Researcher: A tyrosine sits midway along a helix of the target, a response regulatory domain-containing protein from Lactuca, with methionines and arginines around it. A 63-residue minibinder is set against that surface.

The target sequence is MTRLRAVVVDDQRGQLMYASRMLRTSSFEVIAAVESGEAALDFLGLTGENDVKVDVDLILTDHDMTGISGYELLLELKKSELSNVPVVILSADANEERVKKCMDGGALMFLEKPLQAKDVANVYNAIVE

The starting binder is QDIFELLEITEEEKEMLAKESREDIITYLSFVVNERLENGNLTEEERKMLEEFREELRKLKNQ

Computed backbone of the complex, before any changes:
């Protein structure tokens, strides 16, 4: 099976490590685990002049972060060369309005924390199907 | 004694955790314990060990 390449974003390091563990126990390889939306954009080559394309299959991001939010990160990605890369939002608060806003913004899925094995499987299937 | 083995925490993970803050370690382990309790094929004794460990983590978090 080909492992999909994922970037994980969460400003709470313990949660970042846990989400990364959950992805690594499945069909994903975590190529970066970063602590801010700004760091995610930098890793992906989107914060300055560069021609480097990052081969990424999933961006999994927390919603409520200091600095730019997961929603703001989603919008930046959709305006970039990476607009076709699936973005999944994680949140401790999955109220209906927030879910709709993120989905209207182009998120592949909106998931409630904690990330579960069934969630990871659903994300994988949504990407490969 | 066998807690990390029950949680399927590798030697690589132990080395990673040794570099992290107490708060981040507790957060990480709390999530791992809960996932194992929900999705693990655990004997009754193993479940009891993990439930006791989860309670220890809760006590440490509140210090």
């Amino acid at each position: 099976m080909t492992r999909l390449r994922a970037v994980v974003v969460d400003d709470q390091r313990g949660q970042l490590m846990y989400a990364s563990r959950m992805l690594r126990t499945s069909s994903f390889e975590v190529i970066a685990a970063v602590e801010s939306g700004e760091a995610a954009l930098d890793f992906l080559g989107l914060t300055g002049e560069n021609d480097v394309k990052v081969d990424v299959d999933l961006i999994l991001t927390d919603h409520d972060m200091t600095g730019i939010s997961g929603y703001e990160l989603l919008l930046e990605l959709k305006k970039s060369e990476l607009s076709n890369v699936p973005v999944v939002i994680l949140s401790a608060d999955a109220n209906e309005e927030r879910v709709k806003k993120c989905m209207d913004g182009g998120a592949l899925m909106f998931l409630e924390k904690p990330l579960q094995a069934k969630d990871v499987a659903n994300v994988y299937n949504a990407i490969v199907e | 004694q066998d807690i990390f083995e029950l949680l399927e925490i590798t030697e690589e993970e132990k080395e990673m955790l040794a570099k992290e803050s107490r708060e981040d370690i507790i957060t990480y382990l709390s999530f791992v314990v809960n996932e194992r309790l929900e999705n693990g094929n655990l004997t009754e004794e193993e479940r009891k060990m993990l439930e006791e460990f989860r309670e220890e983590l809760r006590k440490l978090k509140n210090q």

Modeller: Every structure and every effect on binding here is computed, with no measurement behind it. That tyrosine is the target's Y18. The binder's third helix lies across it, while the second helix and the following loop meet the target's R13, M17 and R21. Each trial makes swaps in the template, meaning the best binder so far.

Researcher: If I to L at position 9 is adopted, is it worth keeping?

Modeller: No, predicted binding declines sharply, and the variant has no reliable placement on the target. The binder's I9 is a loop residue that only grazes the target's R21, so the contacts don't explain such a loss.

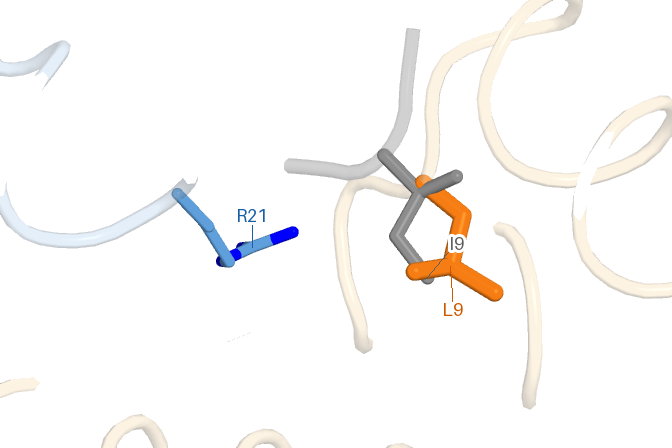
I to L at position 9 beside the target's R21, with the old side chain gray, the new one orange and target residues blue. The close-ups each come from a single predicted structure, whose polar contacts are dashed; the text goes by what most predictions agree on, which may be fewer bonds.

Researcher: Could E to L at position 13, with M to N at position 16, weaken the interaction?

Modeller: Yes, the pair is predicted to weaken it. In the template, E13 forms a salt bridge with the target's R21, and M16 rests against the target's M17. The variant sits differently, and neither new residue keeps a stable contact. Leucine cannot pair with a charge and asparagine offers little nonpolar surface, so either swap could be responsible.

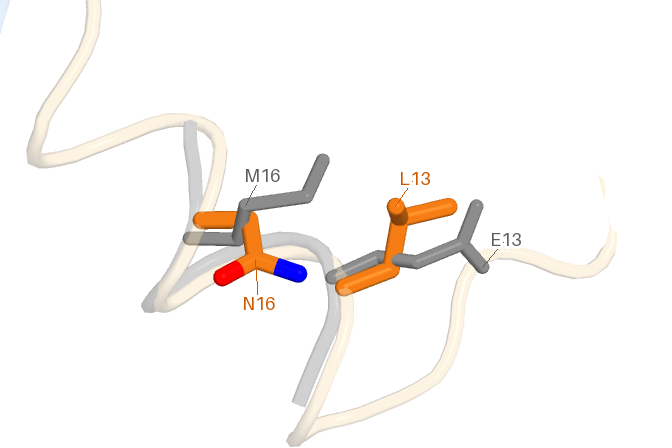
E to L at position 13 and M to N at position 16, with the old binder laid onto the new pose and no target residue near enough to draw.

Researcher: Suppose someone tries E to R at position 13 and E to K at position 38. Is that an upgrade?

Modeller: No, a large predicted downgrade, with no convincing bound arrangement. Arginine puts a positive charge where the binder's E13 pairs with the target's R21, so repulsion is a reasonable inference. The binder's E38 only brushes the target's Q116, though its swap may contribute too.

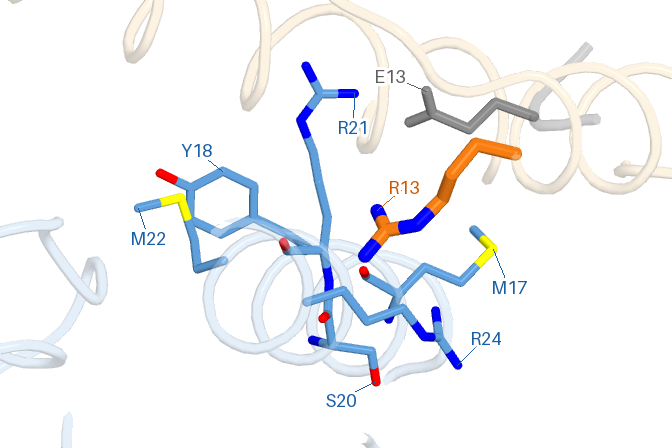
E to R at position 13, with the variant laid onto the earlier pose, near the target's M17, Y18, R21 and R24.

Researcher: Any binding penalty from V to F at position 32?

Modeller: Yes, a heavy predicted penalty. The binder's V32 nestles against the target's Y18 and R21, whereas the phenylalanine variant cannot be placed with confidence. Both side chains are nonpolar, which suggests the ring is too bulky for the space.

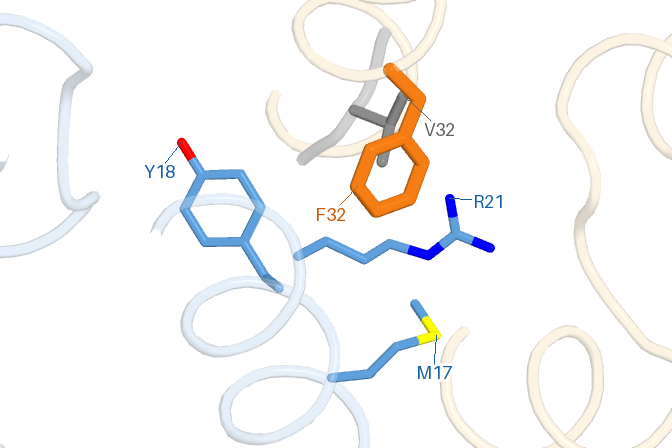
V to F at position 32 beside the target's M17, Y18 and R21.

Researcher: Is Y to R at position 28, with E to Q at position 38, an improvement or a regression over the template?

Modeller: A predicted regression. The binder's Y28 lies against the target's M17, Y18 and R21. In the variant the binder shifts, and neither R28 nor Q38 holds a lasting contact. Trading a ring for a positive charge near the target's R21 seems the likelier cause, since position 38 has little contact to lose, but the swaps aren't separated.

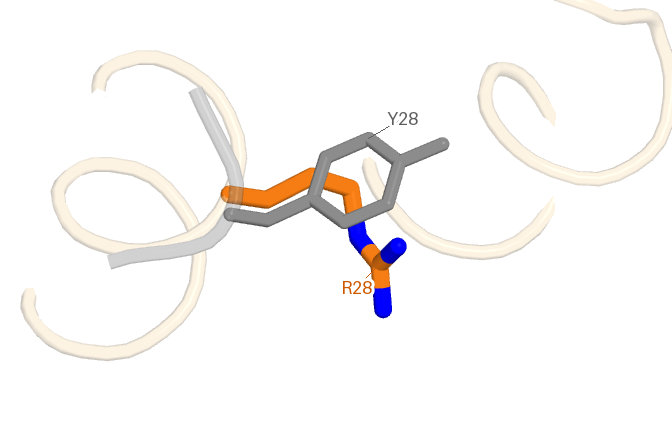
Y to R at position 28, with the old binder laid onto the new pose and no target residue near enough to draw.

Researcher: Would L to Q at position 7 and F to Q at position 31 be worth adopting?

Modeller: No, computed binding declines. Position 7 keeps its hydrogen bond to the target's R21, which is made through the backbone. The binder's F31 reaches the target's Q15, Y18 and P114, but glutamine reaches only Y18, while the binder's T27 picks up Q15. A polar amide may cover the tyrosine poorly, although losing the leucine could also matter.

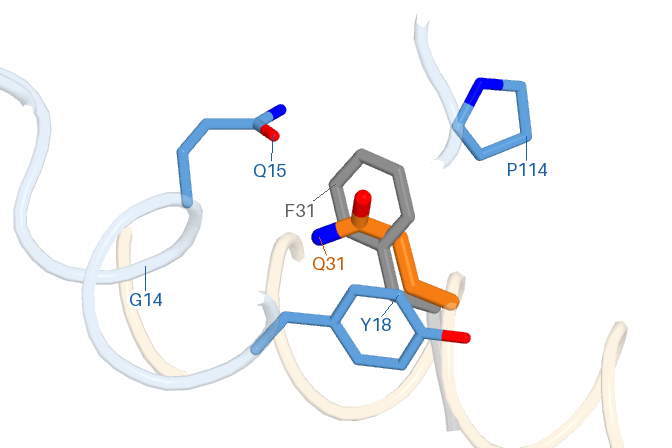
F to Q at position 31 beside the target's G14, Q15, Y18 and P114.

Researcher: Could F to Q at position 31 weaken binding when paired with E to M at position 35?

Modeller: Yes, the prediction is much weaker, and no dependable pose emerges. This pair alters both the ring at 31 and the binder's E35, which leans on the target's M22. Both trials with Q31 fare badly, casting suspicion on it, but each includes another swap.

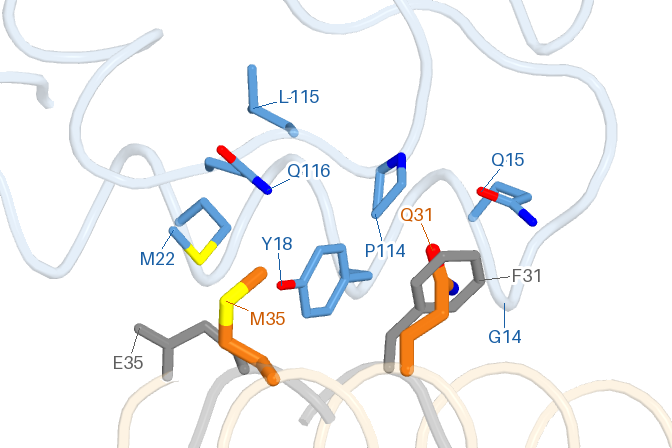
F to Q at position 31 and E to M at position 35 near the target's Q15, Y18, M22 and P114.

Researcher: Suppose the swap is Y to F at position 28. Would that be an upgrade?

Modeller: Yes, a predicted upgrade, and it becomes the template. F28 keeps the contacts with the target's M17, Y18 and R21 and adds G14. The binder's E13 now also presses against R21, and its L17 meets the target's M17. Only a hydroxyl is removed, so I infer that a wholly nonpolar ring settles better here. Burying a hydroxyl is costly unless it finds a good hydrogen-bond partner.

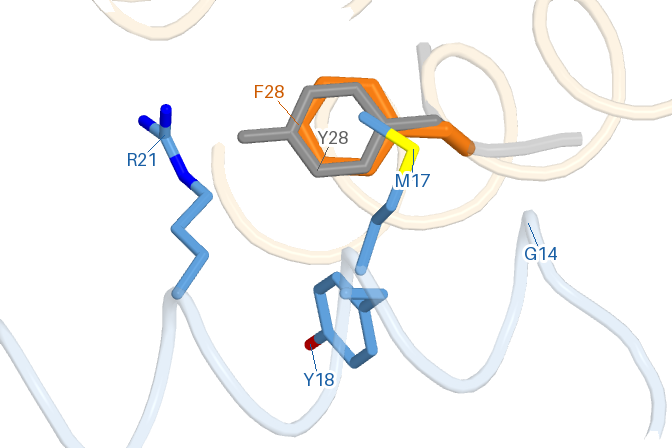
Y to F at position 28 beside the target's G14, M17, Y18 and R21.

Researcher: Any penalty from L to Q at position 7 together with E to D at position 35?

Modeller: Yes, a modelled penalty. The backbone bond from position 7 to the target's R21 survives again. Aspartate, one carbon shorter than glutamate, loses the contact with the target's M22 and only skims Y18. Lost reach could explain it, but Q7 may share the blame.

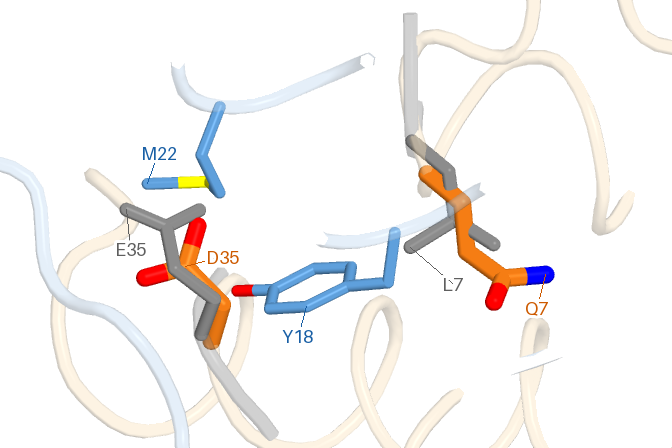
E to D at position 35 and L to Q at position 7, with the target's Y18 and M22.

Researcher: How does M to I at position 16, with E to D at position 20, compare with the template?

Modeller: As a large predicted regression, without a trustworthy pose. In the template, M16 touches the target's M17, while E20 lies against the target's R13 and M17 and forms a salt bridge with R13. Both replacements have less reach, and this trial can't tell their effects apart.

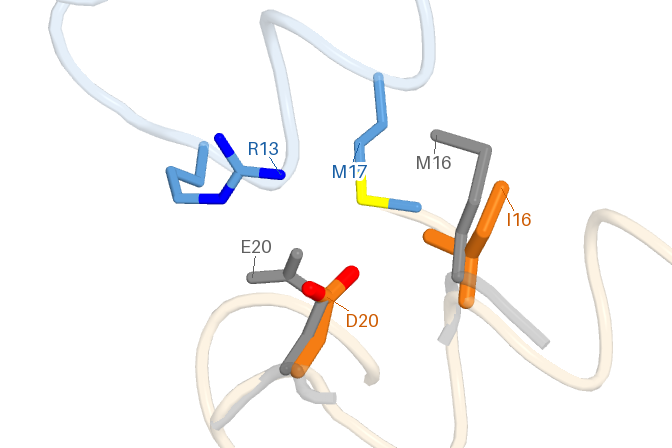
M to I at position 16 and E to D at position 20, with the variant laid onto the earlier pose, beside the target's R13 and M17.

Researcher: Is E to D at position 20 worth keeping on its own?

Modeller: No, predicted binding falls steeply, so this swap could account for the previous trial by itself. D20 still forms the salt bridge with the target's R13, but no longer lies snugly against R13 or M17. That suggests side-chain packing matters here, and a charge pair alone is not enough.

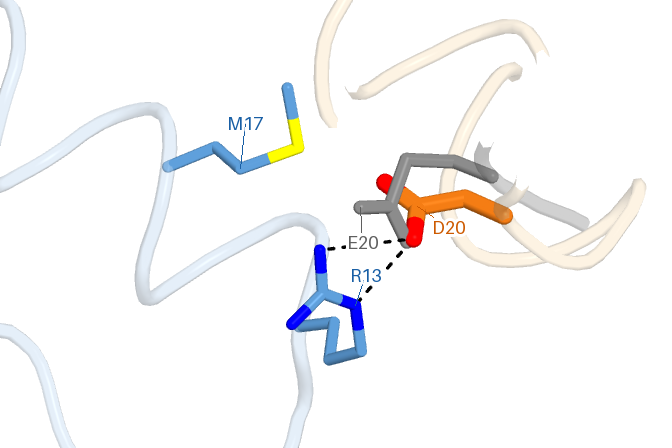
E to D at position 20 beside the target's R13 and M17.

Researcher: Could M to E at position 16 and E to L at position 20 weaken the interaction?

Modeller: Unlikely; they are predicted to strengthen it, and both enter the template. L20 gives up the salt bridge and the contact with the target's M17, yet still rests on R13, whose carbon chain can suit a nonpolar neighbour. E16 keeps its contact with M17, and the binder's E13 gains one, while its T27 loses the target's G14. Neither swap earns the credit alone, but the salt bridge at 20 appears dispensable in this pairing.

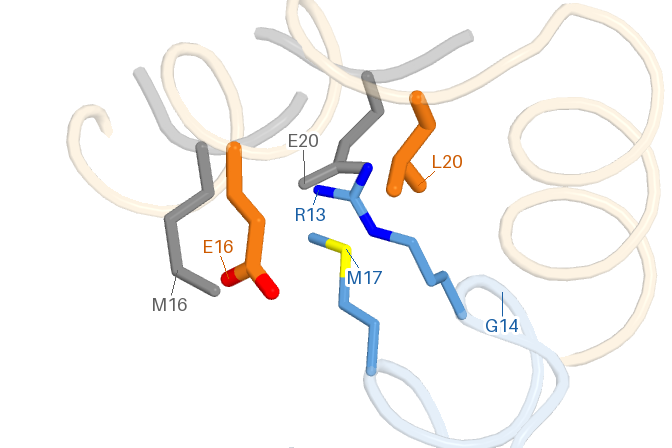
E to L at position 20 and M to E at position 16 beside the target's R13, G14 and M17.

Researcher: Would L to F at position 7, plus K to R at position 19, be an upgrade?

Modeller: No, a predicted downgrade. F7 retains the backbone bond to the target's R21. The binder's K19 makes a backbone hydrogen bond to the target's R13, whereas R19 hardly meets that residue. Losing this bond may be the cost, though the bulkier ring at 7 is not cleared.

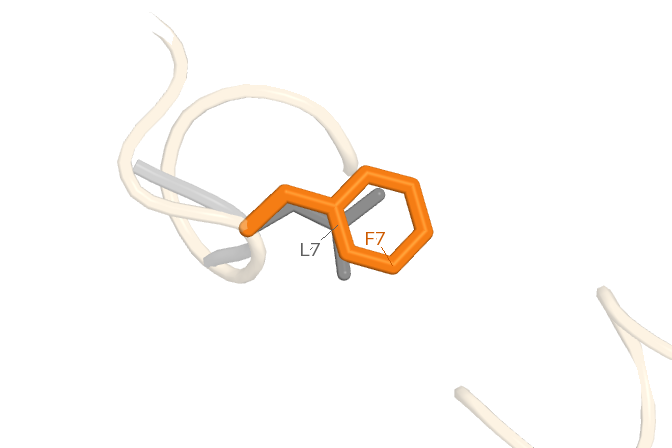
L to F at position 7, with no target residue near enough to draw.

Researcher: Any binding penalty from E to H at position 35?

Modeller: None is predicted, and no bonus either, so the template keeps E35. Histidine rests on the target's M22 as glutamate does. This suggests the position needs a suitable fit against the methionine more than a negative charge.

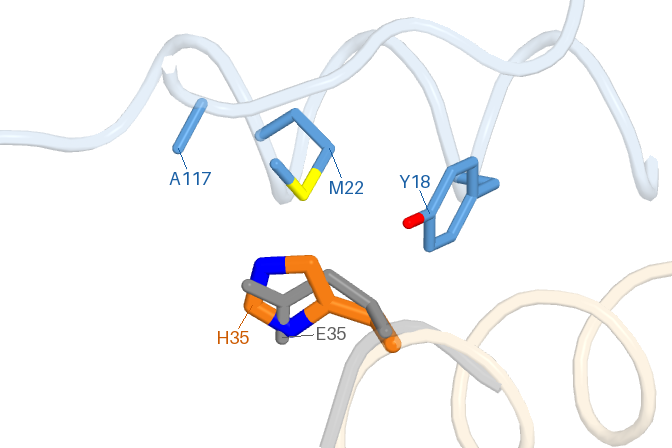
E to H at position 35 beside the target's Y18, M22 and A117.

Researcher: Is F to V at position 31 an improvement or a regression?

Modeller: A regression in predicted binding. Valine keeps the target's Y18 but loses Q15 and P114. The binder's T27 gains the target's G14 and Q15, while its E35 comes away from M22. Valine is short and branches close to the backbone, so it may fill this space poorly and suit the helix less well.

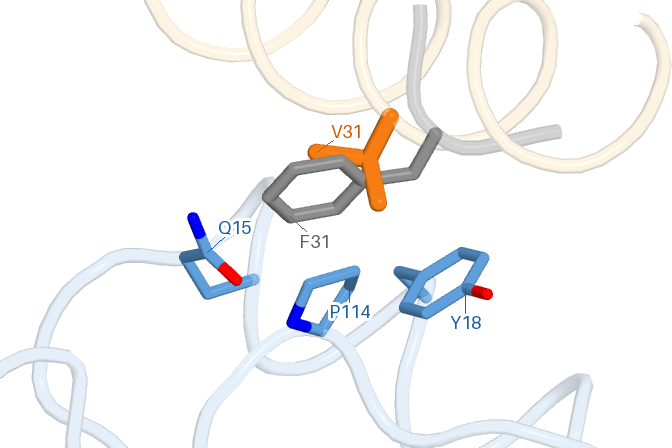
F to V at position 31 beside the target's Q15, Y18 and P114.

Researcher: If F to L at position 31 is adopted, is that worth keeping?

Modeller: Yes, predicted binding improves, and L31 joins the template. Like valine, leucine touches only the target's Y18, and the binder's T27 gains G14 and Q15. This time, however, E35 stays on the target's M22. Since glutamine also reaches Y18, the contacts alone don't explain the gain. Leucine may offer the best combination of size, nonpolar surface and helix preference.

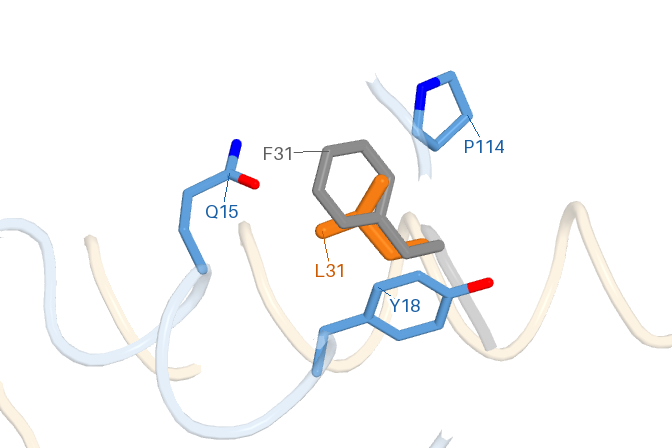
F to L at position 31 beside the target's Q15, Y18 and P114.

Researcher: Could L to V at position 7 and I to P at position 9 weaken the interaction?

Modeller: Yes, they are expected to weaken it. Position 7 keeps its backbone bond to the target's R21, and position 9 still only grazes that residue, so the contacts give no explanation. The swaps might disturb the binder's own fold, as proline restricts a loop's shape.

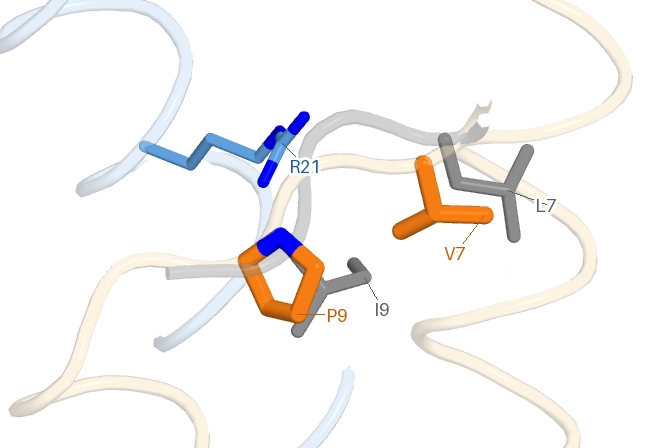
L to V at position 7 and I to P at position 9, with the target's R21.

Researcher: Which design comes out best overall?

Modeller: The one carrying M to E at position 16, E to L at position 20, Y to F at position 28 and F to L at position 31. Its predicted binding is far better than the starting binder's, and its interface is modelled with confidence.

Its sequence is QDIFELLEITEEEKEELAKLSREDIITFLSLVVNERLENGNLTEEERKMLEEFREELRKLKNQ

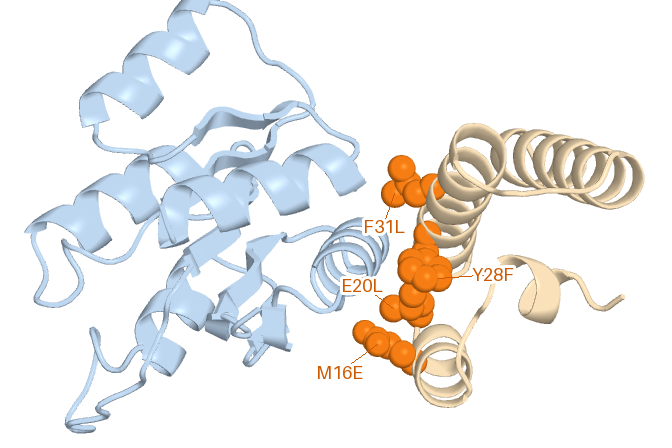
The final complex, with the target pale blue, the binder pale orange and the side chains that differ from the start as orange spheres.

Researcher: What does this target want from a binder?

Modeller: The predictions favor a close-fitting nonpolar centre around the target's Y18. That means phenylalanine at binder position 28, spanning the target's G14, M17, Y18 and R21, with leucine at 31 and a small valine at 32. Beside these, position 35 should reach the target's M22, which glutamate and histidine do about equally well.

Around that centre, they favor the binder's E13 paired with the target's R21, and its L20 against R13, together with E16 and L17 on the target's M17. Backbone hydrogen bonds from the binder's L7 to R21 and K19 to R13 complete the rim. The binder's D24 bonds to the backbone of the target's G14, with T27 nearby, though neither is varied in these trials.

Single swaps argue against aspartate at 20, valine at 31, phenylalanine at 32 and leucine at 9. Paired swaps warn, less firmly, against arginine at 13 or 28, glutamine at 31, aspartate at 35 and replacing L7.